# Reading an antibody interface on HPr

A methionine on a helix of HPr, the bacterial phosphocarrier protein, is the landmark of this site: several side chains of the starting antibody Fv gather around it.

Target sequence: MKKFEYVIKEPVGIHARPASLLVKEASKFKSNIIIFRDEENANVKRLMSLMALGIKCSETVKFEVEGEDEEIAAEQMEKFCQLNL

Starting design: VH: QVQLVQSGAEVKKPGASVKVSCKASGYTFTDDGINWVRQAPGQGLEWIGVIFPGEGETWLDQKFKDRVTITVDKSTSTAYMELSSLRSEDTAVYYCARLDIADILIDYWGQGTLVTVSS VL: EIVLTQSPATLSLSPGERATLSCRASESLTNGNHNDLNWFQQKPGQPPKLLIHAEPGLESGVPSRFSGSGSGTDFTLTISSLEPEDFAVYFCQQLWSPSITFGGGTKVEIK

Backbone model:
Amino acid sequence: MKKFEYVIKEPVGIHARPASLLVKEASKFKSNIIIFRDEENANVKRLMSLMALGIKCSETVKFEVEGEDEEIAAEQMEKFCQLNL
Amino acid sequence: QVQLVQSGAEVKKPGASVKVSCKASGYTFTDDGINWVRQAPGQGLEWIGVIFPGEGETWLDQKFKDRVTITVDKSTSTAYMELSSLRSEDTAVYYCARLDIADILIDYWGQGTLVTVSS
Amino acid sequence: EIVLTQSPATLSLSPGERATLSCRASESLTNGNHNDLNWFQQKPGQPPKLLIHAEPGLESGVPSRFSGSGSGTDFTLTISSLEPEDFAVYFCQQLWSPSITFGGGTKVEIK
């Protein structure tokens, strides 16, 4: 299992369009990818569940990545966040 | 080219169930979502729910949660919506429509299926 | 749930006139340079047809006489000069929350 944290810089948070982009990136990997907003969480590959978290700008989120491709998935997901969120 | 083809019109009695099919072609079925939307005669559009065939997520409007089941058959690229305990106010045209996840866009619609509920 | 309120319910106009259709959302739909609001056209006996995506973006093949504008909670579809094929019902639609909703529609009819 690989883990990382990220502070959201996207002004609208993880809302419809940013959520769609995040789902698309996560779907490239076989690993299970879970995002946490405090005690709430969602599978990053599930668009509606991800949007329902209501993650806002300046919030710190945690990712947990587990599977056969977890090393590359976690690395690419963190890089994606830095470039897009 | 994307195409959604729905099953034919149905006439049902109150208390029965109806199952509408939606066969998708022209895209990778597991890449996008399938919405179900209905329109009563002379009325607006009412969203029922969505299924994402690839990931398996289903999300239903609260109004329909207890009466609607949305399923897929990946081998035939077909989505199904079943509405139970039919009432006269369920008389409507039922549409399936693709949700393009990349653009968050309802872009292609089936031709519609008229379901008439009469005693 | 985000409620979309369209007004007026009916516009009675002649070909060549300008049509102005309003959609008001119960919450802000602005997302950077876009609004998470779409516009659909529906003719009798047909499914809805997408006109404007991620407002104000015009869909490919949609005539330039259609335009979307607005921000926050107030949005407008404008048809600059009505053609005979434009007499139809128009719906706004949002995908801001996990629940999808449509406005009640505006019917544009020939005067």

That methionine is target M48; numbering runs sequentially along each chain. All structures and binding changes here are computed, and none is confirmed by measurement. Each candidate is compared with the parent sequence, the best design so far, and its swaps carry forward only if it improves on that parent.

## 1. Heavy-chain E57Q

Does the E57Q variant gain or lose affinity for the target?

Prediction: It loses a great deal. In CDR-H2, E57 hydrogen-bonds to the backbone of target L47, M48 and S49. Glutamine keeps a bond to the S49 side chain but loses those to the backbone, suggesting that these backbone NH groups favor a charged acceptor.

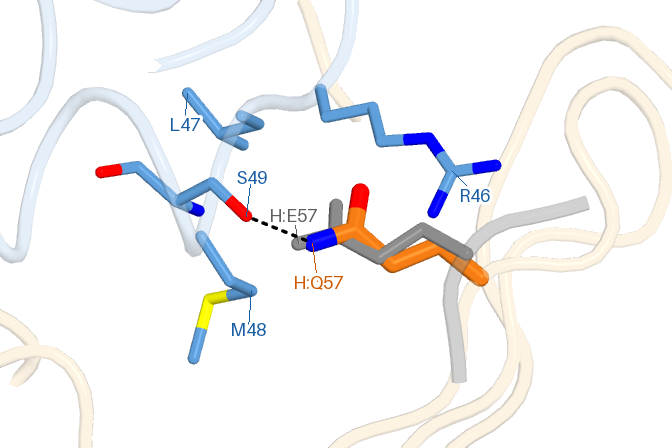
Heavy-chain E57Q beside target R46 to S49, with the old side chain gray, the new one orange and target residues blue. The close-ups each come from a single predicted structure, whose polar contacts are dashed; the description keeps to bonds found in a majority of the models.

## 2. Heavy-chain E57D + light-chain P98R

Any binding penalty from E57D + P98R?

Prediction: Yes, a large one. No reliable pose emerges to explain it. Aspartate may be too short to reach the target backbone, and arginine may fit poorly where P98, in CDR-L3, meets target M48 and A52.

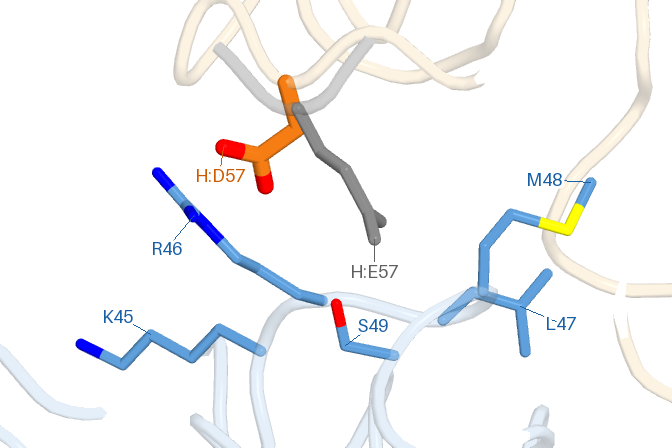
Heavy-chain E57D, overlaid on the parent pose near target K45 to S49.

## 3. Heavy-chain E55W + I104M

Quick sanity check on E55W + I104M: gain, loss, or wash?

Prediction: A large loss. In the parent, E55 of CDR-H2 forms a salt bridge with target R46, while I104 of CDR-H3 rests against target A16, S20 and L47. The candidate cannot be placed with confidence, so the cause stays open.

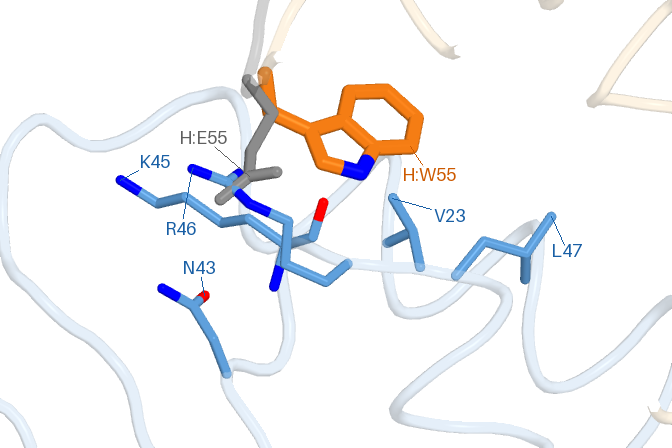
Heavy-chain E55W near target K45, R46 and L47.

## 4. Heavy-chain E55Y

Does affinity rise or fall with E55Y?

Prediction: It falls sharply. Tyrosine still touches target R46, but the salt bridge goes, and heavy-chain E57 loses its bonds to the target L47 and M48 backbone. The bulky ring may unsettle that neighboring anchor.

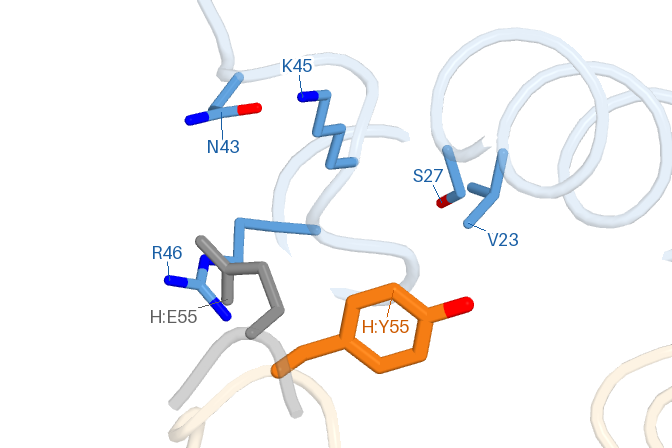
Heavy-chain E55Y near target N43, K45 and R46.

## 5. Heavy-chain E55R + light-chain G32N

Does E55R + G32N carry a binding penalty?

Prediction: Yes, a severe one. Arginine could be repelled by target K45 and R46, and asparagine adds bulk where G32, in CDR-L1, grazes target V12. Without a dependable pose, both ideas remain conjecture.

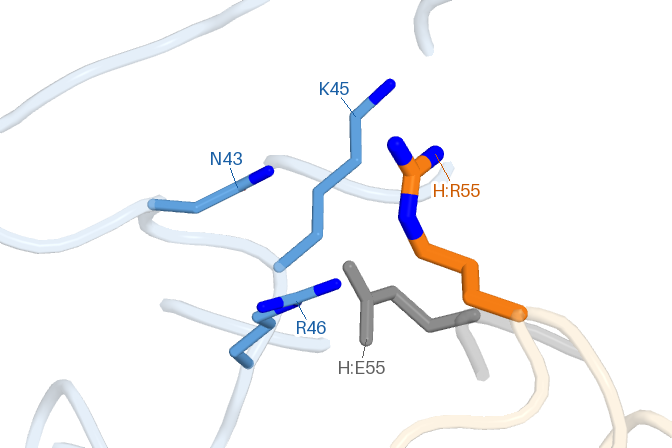
Heavy-chain E55R, overlaid on the parent pose near target N43, K45 and R46.

## 6. Light-chain W96L + S97G

Is W96L + S97G a gain, a loss, or a wash?

Prediction: A loss. In CDR-L3, W96 lies against target H15 and hydrogen-bonds to it; leucine does neither. Glycine gives up a faint contact with target M51 and may loosen the loop. The pose shifts, and either swap could be responsible.

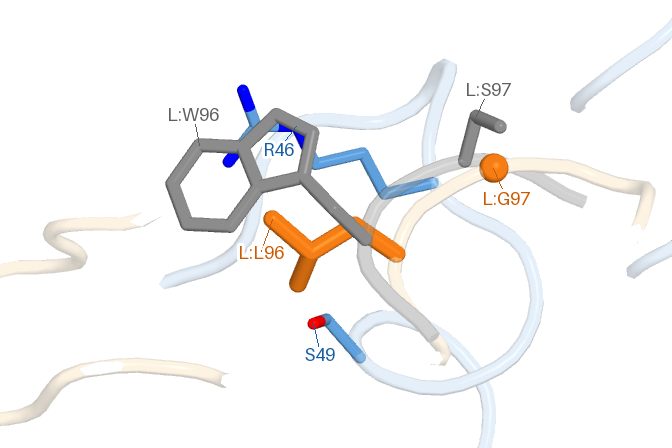
Light-chain W96L + S97G near target R46 and S49, with the parent overlaid on the new pose.

## 7. Heavy-chain L99V + light-chain P98F

Does the L99V + P98F variant gain or lose affinity?

Prediction: It loses heavily. L99, in CDR-H3, has no lasting target contact but may support its loop, while phenylalanine could crowd target M48 and A52. The pose is too uncertain to decide.

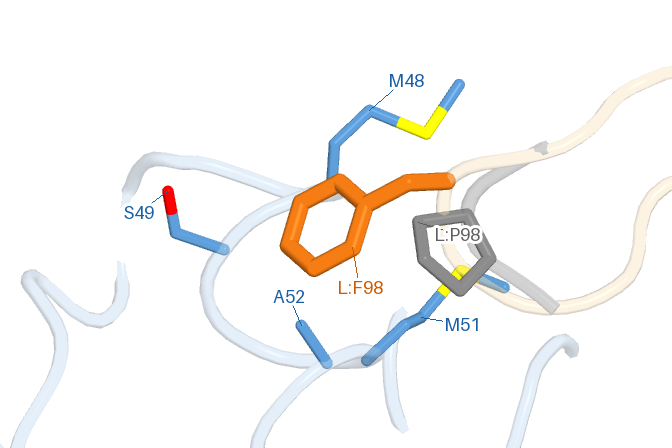
Light-chain P98F, overlaid on the parent pose near target M48, S49, M51 and A52.

## 8. Heavy-chain I104V

Any binding penalty from I104V?

Prediction: None to speak of, and no bonus either. The shorter valine keeps target A16 but lets go of S20 and L47, and some packing on M48 and A52 fades. A new hydrogen bond from light-chain D36 to target H15 may compensate. The parent keeps I104.

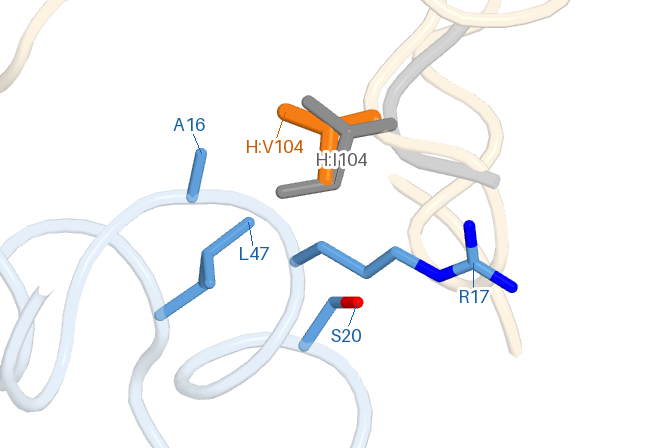
Heavy-chain I104V near target A16, R17, S20 and L47.

## 9. Heavy-chain V50P + E57N

Quick check on V50P + E57N: gain, loss, or wash?

Prediction: A large loss. Both original residues touch target M48. Proline may distort the CDR-H2 strand, and asparagine lacks glutamate's reach and charge, though no trustworthy pose is available to test either idea.

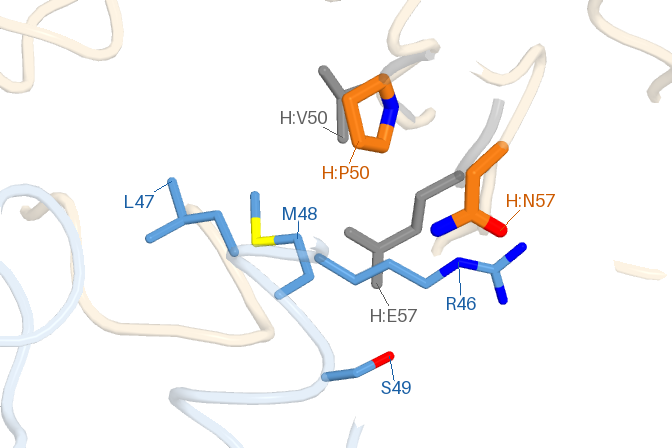
Heavy-chain V50P + E57N, overlaid on the parent pose near target R46 to S49.

## 10. Heavy-chain I101Q + light-chain E55P

Does I101Q + E55P raise or lower affinity?

Prediction: It raises affinity. Position 101, in CDR-H3, trades a backbone hydrogen bond to target S20 for packing against L47. Light-chain position 55, in CDR-L2, makes no steady contact before or after.

Elsewhere, heavy-chain I104 exchanges target S20 for M51, light-chain H34 meets target A16, and light-chain D36 bonds to target H15. The loops may settle more snugly, but neither swap can be credited alone. Both enter the parent sequence.

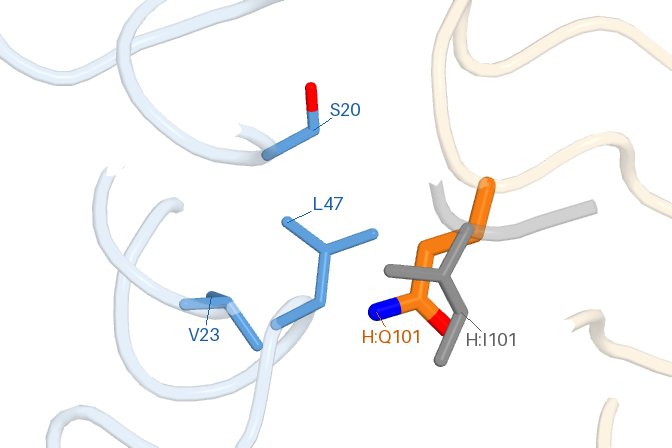
Heavy-chain I101Q near target S20, V23 and L47.

## 11. Light-chain D36Y + S97V

Is there a binding cost to D36Y + S97V?

Prediction: Yes, a penalty. Tyrosine, in CDR-L1, touches target H15 and A16 but lacks aspartate's hydrogen bond to H15. Valine loses serine's bond to the target M48 backbone and its packing on M51. The added nonpolar surface seems a poor substitute for these polar contacts.

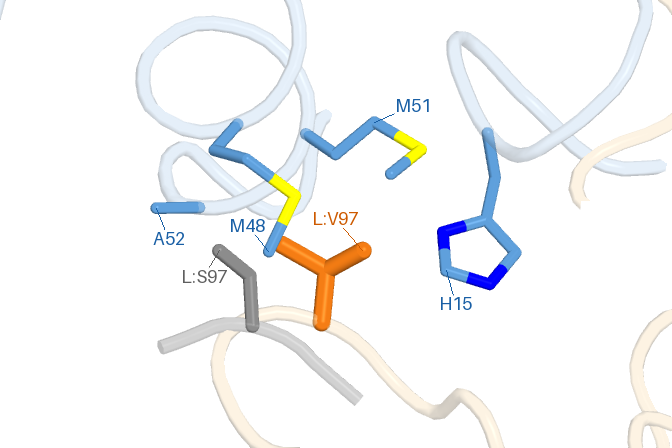
Light-chain S97V near target H15, M48, M51 and A52.

## 12. Light-chain S97R + P98A

Gain, loss, or wash for S97R + P98A?

Prediction: Gain. In place of serine's contacts, the long arginine forms a salt bridge with target E40 and bonds to the A52 and L53 backbone, despite the like charge of target R37 nearby. Alanine nestles against target M48 and A52, where proline in this parent only brushes M48. Light-chain W96 also reaches target G54 and K56. Either swap may contribute, and both carry forward.

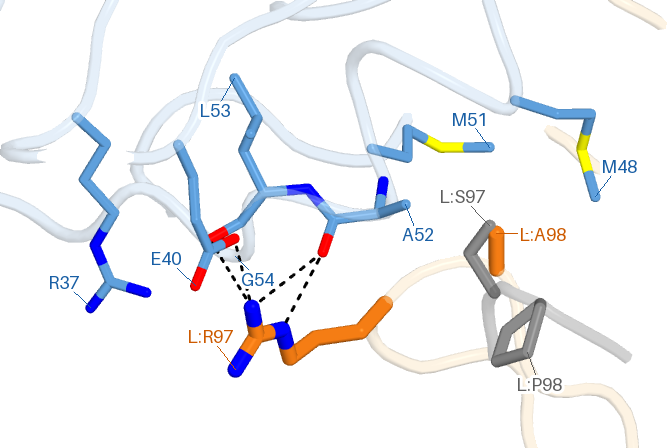
Light-chain S97R + P98A near target R37, E40, M48, A52 and L53.

## 13. Heavy-chain E55T

Does the E55T variant gain or lose affinity?

Prediction: Neither; affinity is about unchanged. Threonine drops the salt bridge to target R46 and only skims K45. The bridge thus looks dispensable in this parent, and the earlier losses here may owe more to bulky replacements. E55 stays.

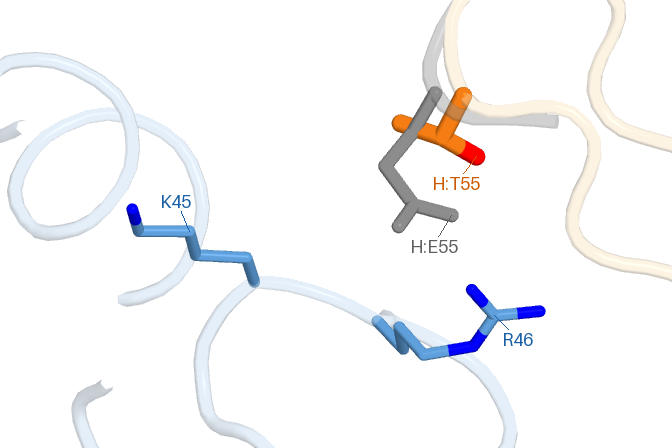
Heavy-chain E55T near target K45 and R46.

## 14. Heavy-chain Q101F

Any binding penalty from Q101F?

Prediction: None; it's a bonus. Glutamine packs only against target L47, whereas phenylalanine also covers S20, V23 and K24. A broad ring plausibly suits this patch, where even lysine offers a nonpolar stem. F101 joins the parent sequence.

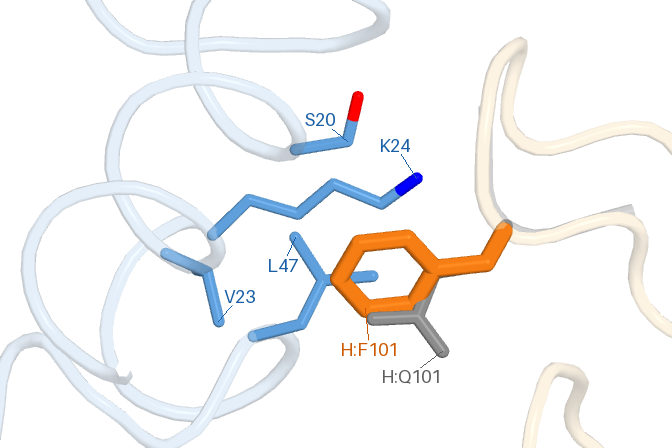
Heavy-chain Q101F near target S20, V23, K24 and L47.

## 15. Heavy-chain F52V + F101Q

Quick sanity check on F52V + F101Q: gain, loss, or wash?

Prediction: Loss. Glutamine undoes the previous gain, releasing target V23 and K24. Valine, in CDR-H2, keeps target M48 but no longer reaches L47. The reversal alone could explain the result, so the cost of F52V is uncertain.

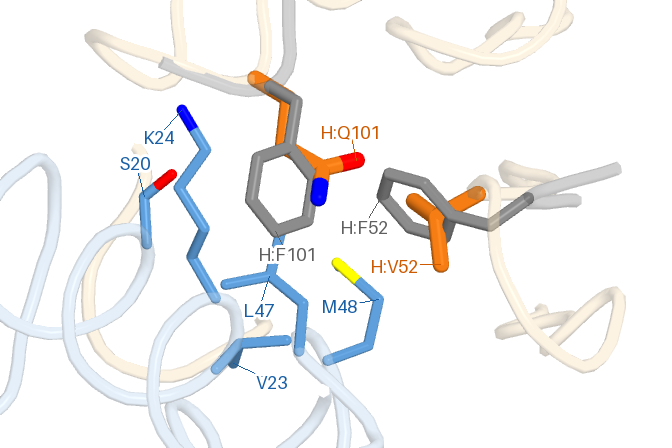
Heavy-chain F52V + F101Q near target S20, V23, K24, L47 and M48.

## 16. Light-chain L95Y

Does affinity go up or down with L95Y?

Prediction: It goes down. Leucine, in CDR-L3, sits against target M51, while tyrosine contacts H15 instead. The nonpolar pairing with methionine appears to be worth more.

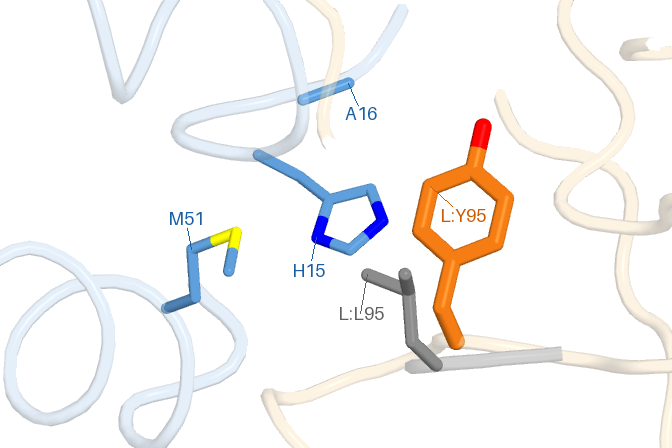
Light-chain L95Y near target H15, A16 and M51.

## 17. Heavy-chain V50L + G56P

Does V50L + G56P bring a binding penalty?

Prediction: Yes, a penalty. Position 50 still packs against target M48 and position 56 still grazes R46, so the contacts do not explain it. Crowding by leucine or backbone strain from proline is possible.

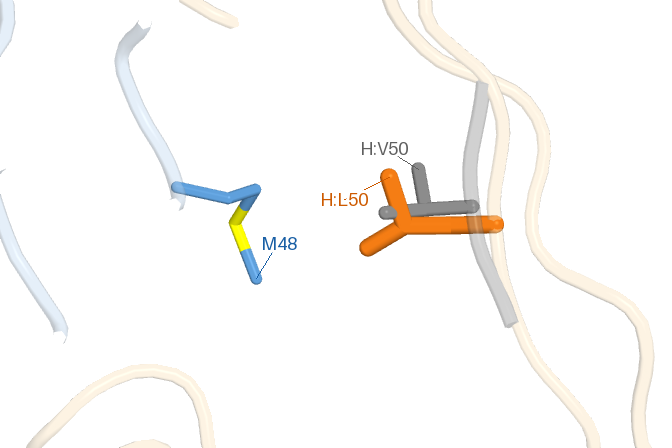
Heavy-chain V50L beside target M48.

## 18. Heavy-chain D103E + light-chain G32D

Is D103E + G32D a gain, a loss, or a wash?

Prediction: A loss. Glutamate preserves the CDR-H3 salt bridge to target R17. Aspartate touches target P11 but loses glycine's backbone-to-backbone bond with it, and light-chain L95 leaves target M51. Glycine may permit a useful loop shape, though the two swaps are not separated.

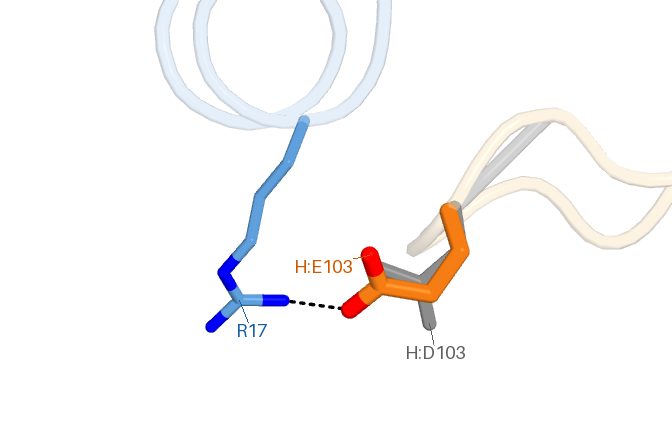
Heavy-chain D103E beside target R17.

## What HPr asks of a binder

The best design is candidate 14, predicted to bind far better than the start. It carries heavy-chain I101F and light-chain E55P + S97R + P98A, and its interface is modelled with confidence.

Final design: VH: QVQLVQSGAEVKKPGASVKVSCKASGYTFTDDGINWVRQAPGQGLEWIGVIFPGEGETWLDQKFKDRVTITVDKSTSTAYMELSSLRSEDTAVYYCARLDFADILIDYWGQGTLVTVSS VL: EIVLTQSPATLSLSPGERATLSCRASESLTNGNHNDLNWFQQKPGQPPKLLIHAPPGLESGVPSRFSGSGSGTDFTLTISSLEPEDFAVYFCQQLWRASITFGGGTKVEIK

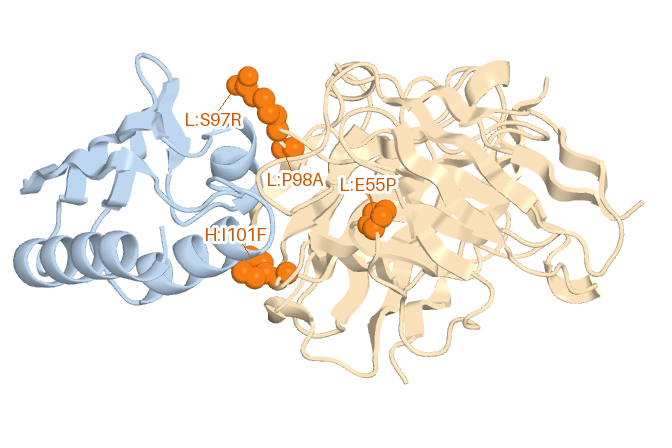
The final complex, with the target pale blue, the binder pale orange and side chains that differ from the start as orange spheres.

The predictions favor a glutamate at heavy-chain 57, with the charge and reach to bond to the target backbone from L47 to S49. Around it they favor nonpolar packing: heavy-chain V50, F52 and W59 and a small light-chain residue 98 on target M48, light-chain L95 on target M51, and an aromatic ring at heavy-chain 101 across target S20, V23, K24 and L47.

Farther out, the favored design holds target H15 with light-chain D36 and W96, and target P11 with the backbone of light-chain G32. It pairs light-chain R97 with target E40, and heavy-chain D103 with target R17. These preferences rest on paired swaps and are less certain individually.

Threonine at heavy-chain 55 and valine at heavy-chain 104 appear tolerated. The predictions argue against removing the charge at heavy-chain 57, adding bulk at heavy-chain 55, or placing tyrosine at light-chain 95. More tentatively, they disfavor shortening heavy-chain 57, large residues at light-chain 98, and new prolines in CDR-H2.